How does a small helical protein hold a surface where oily side chains lie among charged and polar ones? It has to cover the hydrocarbon while giving each polar group either a partner or access to water. That is the problem posed by our target, an HTH deoR-type domain-containing protein from Eubacteriales.

The target sequence: MSANERRAEIMRIMVARRQENMQVLAAELGVTDRTIRNDILVLTAEYPLETARGNGGGVRIADWYHPHKNIFSQDQISVLEQLMDKADDEQKKVLDQMLREYGSNKYSPAV

The starting minibinder, 63 residues long: PLSPEEELARKLRILEAILRSIRSRRDAEIFAPIIFQYMVARNASPSLRRRAIRIIRAVLRER

A model of the two together, with the target as the first chain:
Amino acid sequence: MSANERRAEIMRIMVARRQENMQVLAAELGVTDRTIRNDILVLTAEYPLETARGNGGGVRIADWYHPHKNIFSQDQISVLEQLMDKADDEQKKVLDQMLREYGSNKYSPAV
Amino acid sequence: PLSPEEELARKLRILEAILRSIRSRRDAEIFAPIIFQYMVARNASPSLRRRAIRIIRAVLRER
């Protein structure tokens, strides 16, 4: 398993479980605790992960991060509409693209 | 013409400006996650994902 494949698997686990111990991740993926610790360091810079201090520290994903939910909430739609009303032409183009692509993006897991 | 990476970087700068213009703490907290999820859906590079995370953390911490 390549490092990229292992890190992708770690993220799948974290999205599903929301929190986990690094020792558990190491055992499940068949690698050393050091390897998982290095993976988490890379991932926390690229994804909204939080870590606890210490050798057996936990990893938690931010409460707001749900990559498999591609349906806008009522609050999200309301905020986007208010922003659209105030936006200049350039901002409107970006917001409109977000509404089209994010709301219908059923393929977000593609790497 | 801009590369896909450069175009997405441009869009992130626009989205950051919109986020920072929001006066309501509640609305900023609702909008910020949409930015990151959009960047991921567009296959943002590790560099762009790191930038987006820093922006979101900074803005939400300031509130």

Every structure and shift in binding described here is a computational prediction, not an observation. Each candidate is made from the best design so far, called the parent sequence, and all changes are in the binder.

Should P33D, in helix 2, go into affinity maturation? No; it is predicted to undermine binding. Proline rests on target W64, whereas aspartate meets target Y65 and H66 and hydrogen bonds to Q76 and the H66 backbone. Elsewhere, binder R50 loses its salt bridge to target E46, which may help outweigh those gains.

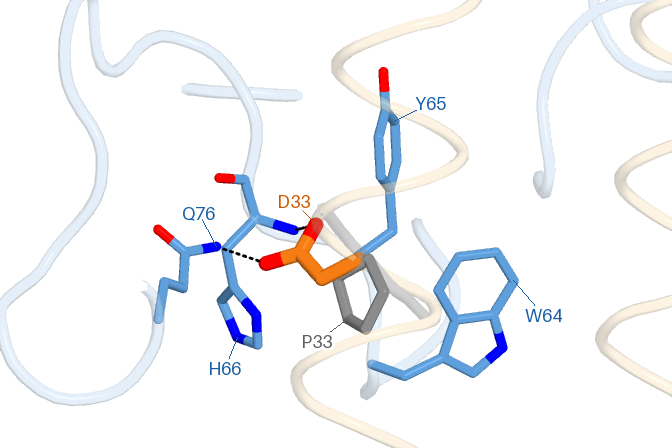
P33D near target W64, Y65, H66 and Q76, with the old side chain gray, the new one orange and target residues blue. Throughout, dashed lines are the polar contacts of just the one model drawn; a bond that most other predictions lack is treated as absent in the text.

Is I14K/R26A/R49Q affinity-enhancing, affinity-reducing or neutral? Strongly affinity-reducing, by prediction. In the parent sequence, I14 lies against target E90, Q91 and V94, while R26 and R49 pair with target D75 and E46. The candidate cannot be placed reliably, so its contacts are unknown, but removing a hydrophobic side chain and both arginines is plausibly costly.

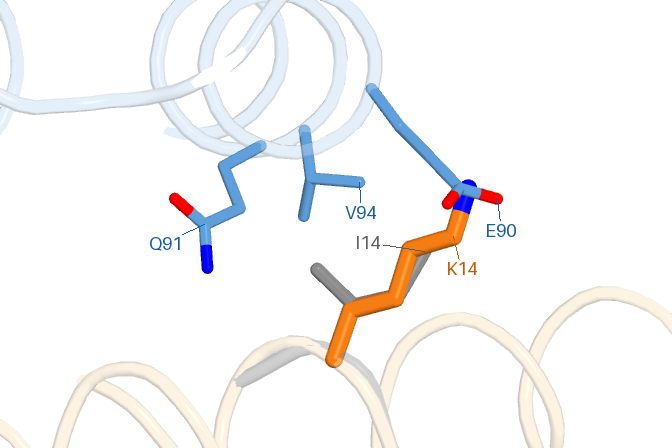
I14K, overlaid on the earlier design's pose, with target E90, Q91 and V94.

Which binds more strongly, F36H or the parent sequence? The candidate is predicted to be stronger. Histidine keeps phenylalanine's contacts with target Y47, W64 and Y65, gives up P48, and hydrogen bonds to the target's E46 backbone. A ring that also offers a polar bond seems to suit this spot. F36H is carried forward.

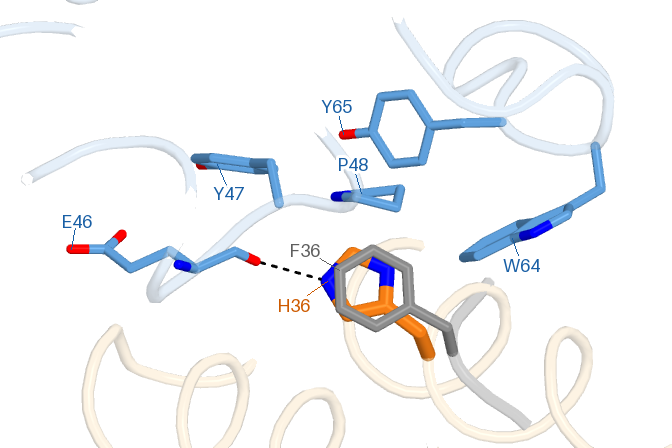
F36H with target E46, Y47, P48, W64 and Y65.

Is I34A worth taking forward? It is optional; predicted binding is about the same. Isoleucine reaches from helix 2 to target F72, Q76, L80 and M98, and alanine reaches only F72. New packing by binder K11, Q37 and Y38 may compensate. The parent sequence stays as it is.

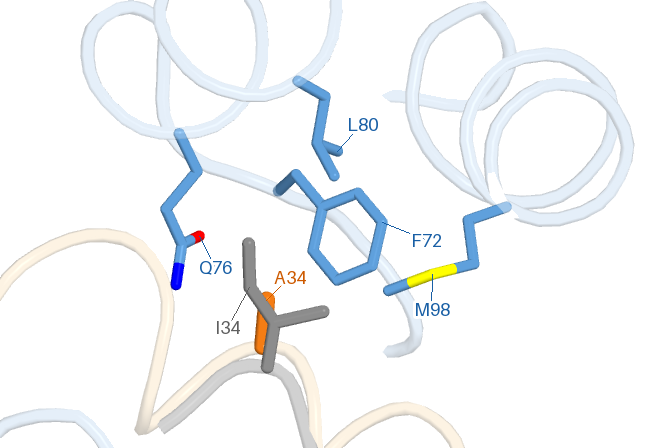
I34A with target F72, Q76, L80 and M98.

How would you categorise D27N/P33N/H36Y? Affinity-reducing in the model. The asparagines only graze the target, where D27 and P33 sit against target V79 and W64. Tyrosine finds no stable partner, so histidine's bond to the target backbone disappears. Any of these helix 2 changes could be responsible.

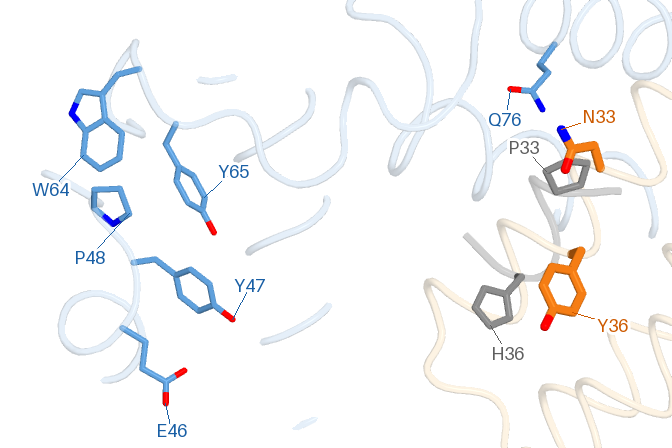
H36Y and P33N with target E46, Y47, P48, W64, Y65 and Q76.

Which ranks higher, A17T or the parent sequence? Neither; their predicted binding looks equivalent. This helix 1 alanine has no lasting target contact, and threonine merely brushes target Q91, so little appears to be at stake. A17 stays.

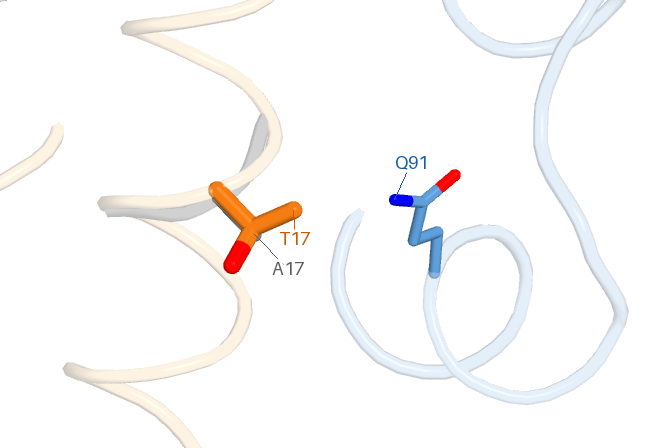
A17T with target Q91.

Should we adopt K11G? No; it is expected to weaken binding. Lysine hydrogen bonds to target Q97, while glycine holds nothing steadily, and binder R49 also loses its salt bridge to target E46. Glycine's flexibility may loosen helix 1 as well.

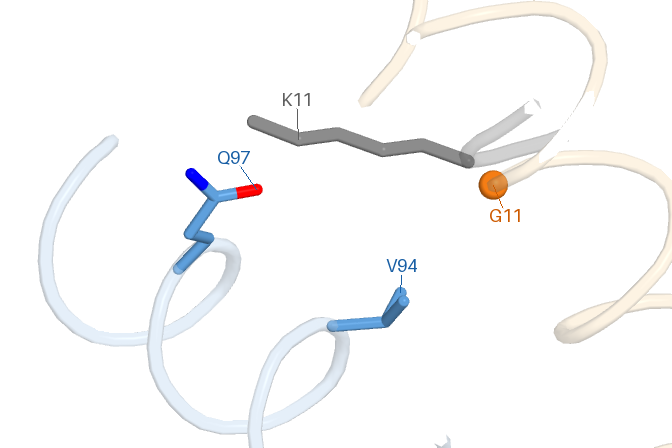
K11G with target V94 and Q97.

Which category fits I14H/D27A/H36V? Affinity-reducing, by a wide computed margin. Binder position 14 loses target Q91, alanine scarcely reaches target V79, and valine keeps none of H36's contacts. Salt bridges to target D75 and E46 also go. The losses span the interface, and no single change can take the blame.

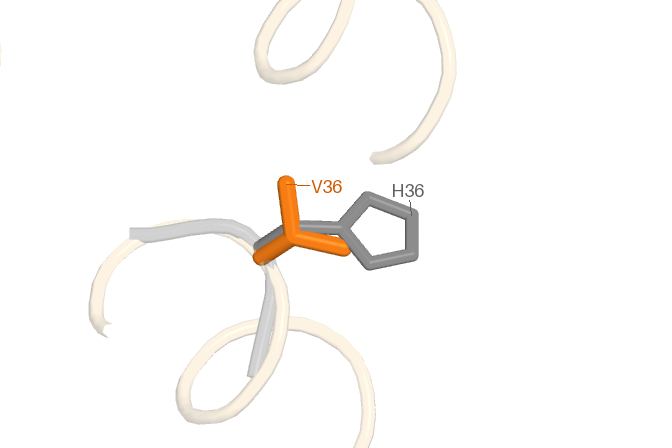
H36V, with the old binder overlaid on the new pose and no target residue near enough to draw.

Does P33F/I34V/R50K or the parent sequence bind more tightly? The parent sequence, the model predicts. Phenylalanine spreads across target W64 through P67, but valine loses target M98, and lysine lacks arginine's salt bridge to target E46. Binder H36 and Q37 also leave target W64, so the new ring may be displacing its neighbours.

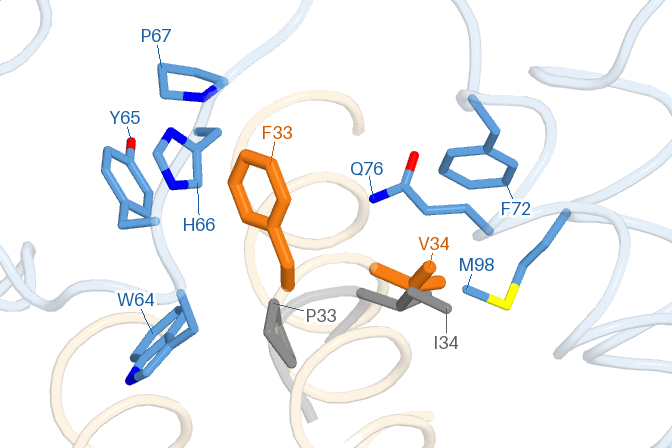
I34V and P33F with target W64, Y65, H66, P67, F72, Q76 and M98.

Does Y38G belong in affinity maturation? No; predicted binding falls sharply. Tyrosine lies against target M98 and Y102 and hydrogen bonds to Q97. Glycine offers only a backbone hydrogen bond to target Y102, apparently a poor exchange for a ring that covers a hydrophobic patch.

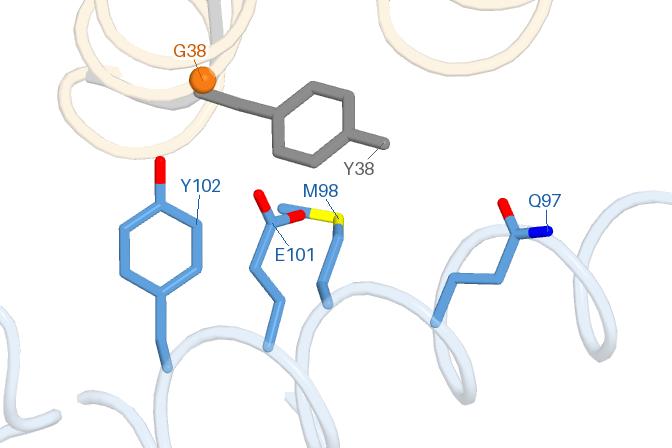
Y38G with target Q97, M98, E101 and Y102.

Does I22Y/I34L/Y38M enhance affinity, reduce it or leave it alone? It greatly reduces modelled affinity. The loop tyrosine adds target V79 to its contact with L83, and leucine keeps isoleucine's partners. Methionine, however, holds target M98 without Q97 or Y102, and binder R26 parts from target D75. Losing the ring at 38 is a plausible cause, though not isolated here.

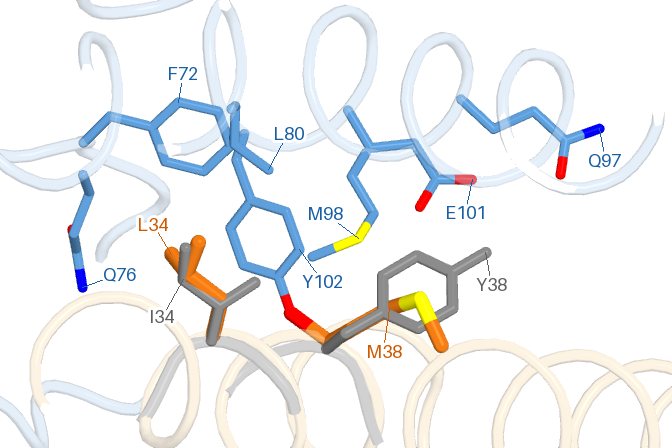
I34L and Y38M with target F72, Q76, L80, Q97, M98 and Y102.

How does I34A/Y38F/R42Q rank against the parent sequence? The candidate has the stronger predicted binding. Phenylalanine gives up the hydrogen bond but lies against target Q97, M98 and Y102. Glutamine hydrogen bonds to target Q97, E101 and Y102, which arginine only skims. Alanine again touches just target F72. Since I34A alone looks neutral, the gain probably involves the other changes, and all three are carried forward.

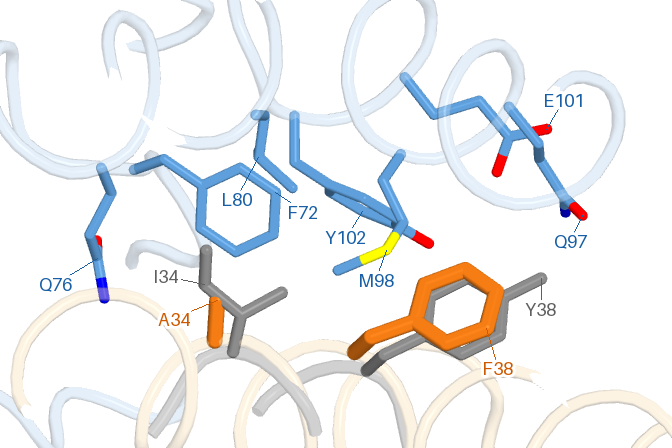
Y38F and I34A with target F72, Q76, L80, Q97, M98, E101 and Y102.

Would you keep I14S? No; it is predicted to impair binding. Isoleucine in helix 1 fits against target Q91 and V94, which serine hardly reaches. A small polar group probably leaves that valine poorly covered.

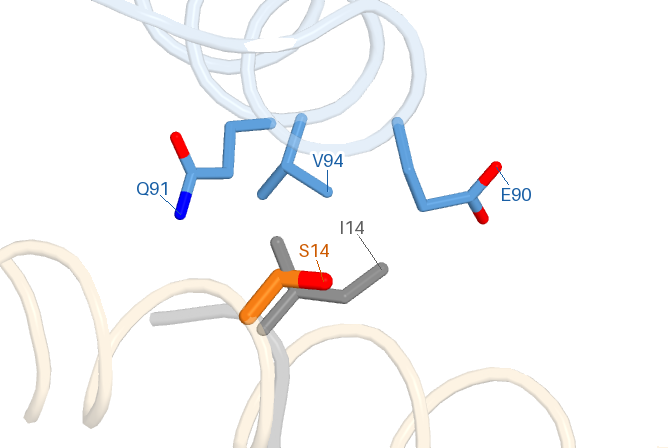
I14S with target E90, Q91 and V94.

How should we classify L15K/H36D/Q37Y? Severely affinity-reducing, as computed. In the parent sequence, L15 covers target V94 and M98, H36 bonds to the target's E46 backbone, and Q37 engages target F72 and Q76. No trustworthy arrangement emerges for the candidate, so new contacts cannot explain the result. Putting a charge against hydrophobic residues is one possible cost.

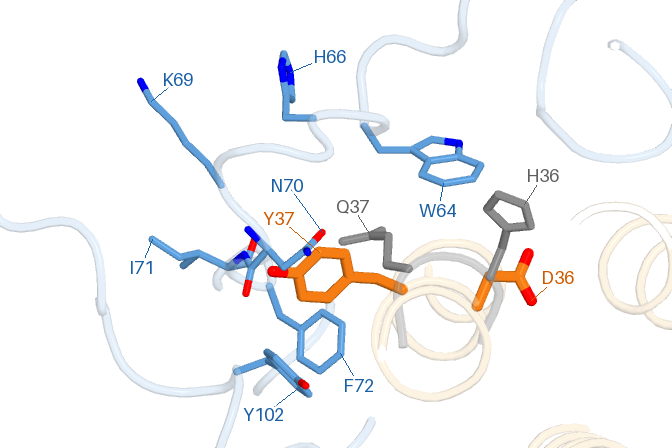
Q37Y and H36D, overlaid on the earlier design's pose, with target W64, H66, K69, N70, I71, F72 and Y102.

Which holds the target more strongly, P33D/A41G/R57E or the parent sequence? The candidate, according to the prediction. Aspartate trades target W64 for H66, and glycine eases away from target Y102. In helix 3, glutamate gives up arginine's hydrogen bonds to target T44 and settles against W64, as do binder E29 and I56. That packing may outweigh both the like charge of nearby target E50 and the lost salt bridge from binder R50 to target E46. All three changes are carried forward. P33D fares worse alone in the starting design, so it may depend on context or simply be riding along.

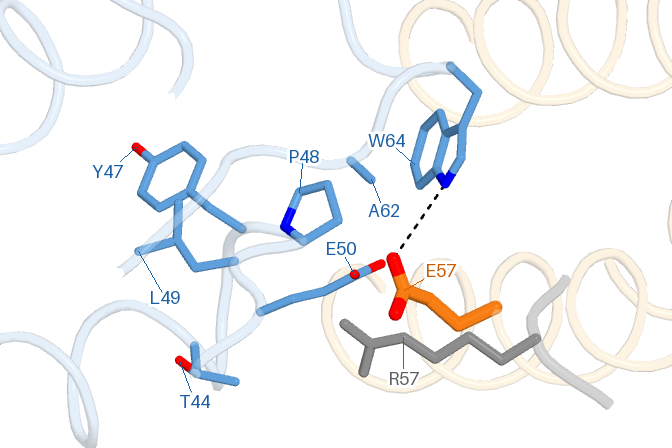
R57E with target T44, Y47, P48, L49, E50, A62 and W64.

Should R10K/F31Y/F38L go into affinity maturation? No; it is predicted to weaken binding greatly. Lysine drops the salt bridge to target E90. Tyrosine keeps target L80 and L83 but loses L95, perhaps because a hydroxyl sits badly among leucines. Leucine at 38 loses target Q97, as does the hydrogen bond from binder Q42. The separate costs remain unresolved.

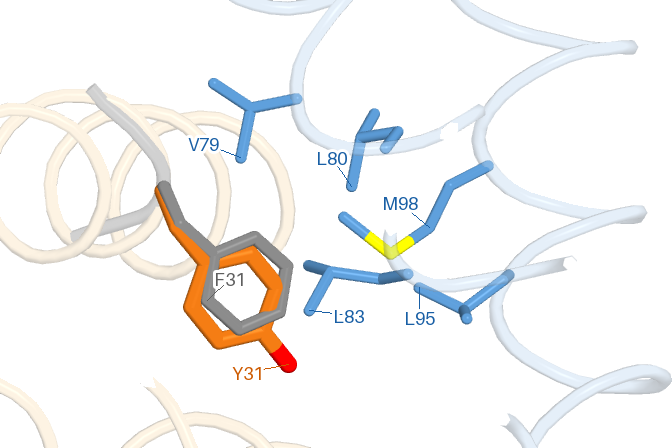
F31Y with target V79, L80, L83, L95 and M98.

The best design is therefore P33D/I34A/F36H/Y38F/A41G/R42Q/R57E, with a confidently modelled interface and far better predicted binding than the start.

Its sequence: PLSPEEELARKLRILEAILRSIRSRRDAEIFADAIHQFMVGQNASPSLRRRAIRIIEAVLRER

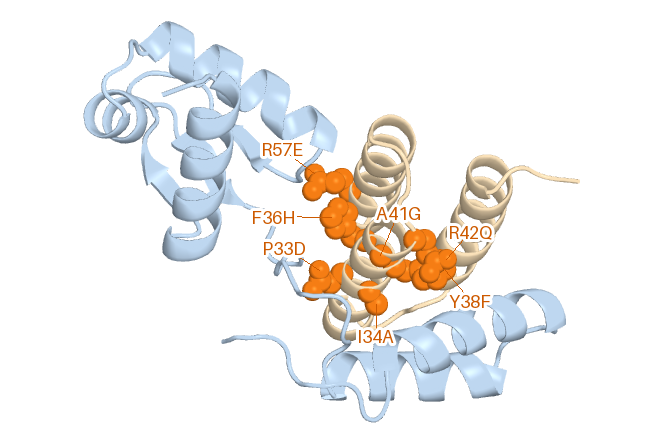
The whole final complex, with the target pale blue, the binder pale orange and side chains that differ from the start as orange spheres.

What, then, does this target want? In helix 1, the predictions favor hydrophobic I14, L15 and I18 over the target surface around V94, L95 and M98, flanked by R10 and K11 reaching target E90 and Q97. Single changes support K11 and I14 most directly.

In helix 2, they favor F31 among the target's leucines, an aromatic ring at 38 against target M98 and Y102, and Q42 as a hydrogen-bonding neighbour. Histidine is the preferred residue tried at 36, although in the final design it retains only its contact with target Y65. Alanine suffices at 34. The favored design also keeps binder R26 paired with target D75 and gathers binder E29, A32, I56, E57 and L60 around target W64, though their individual worth is untested.

The predictions argue against glycine at 11 or 38 and serine at 14. Less certainly, because the changes come in groups, they also disfavor charge at 14 or 15, a hydroxyl at 31 and non-aromatic substitutes for the ring at 38.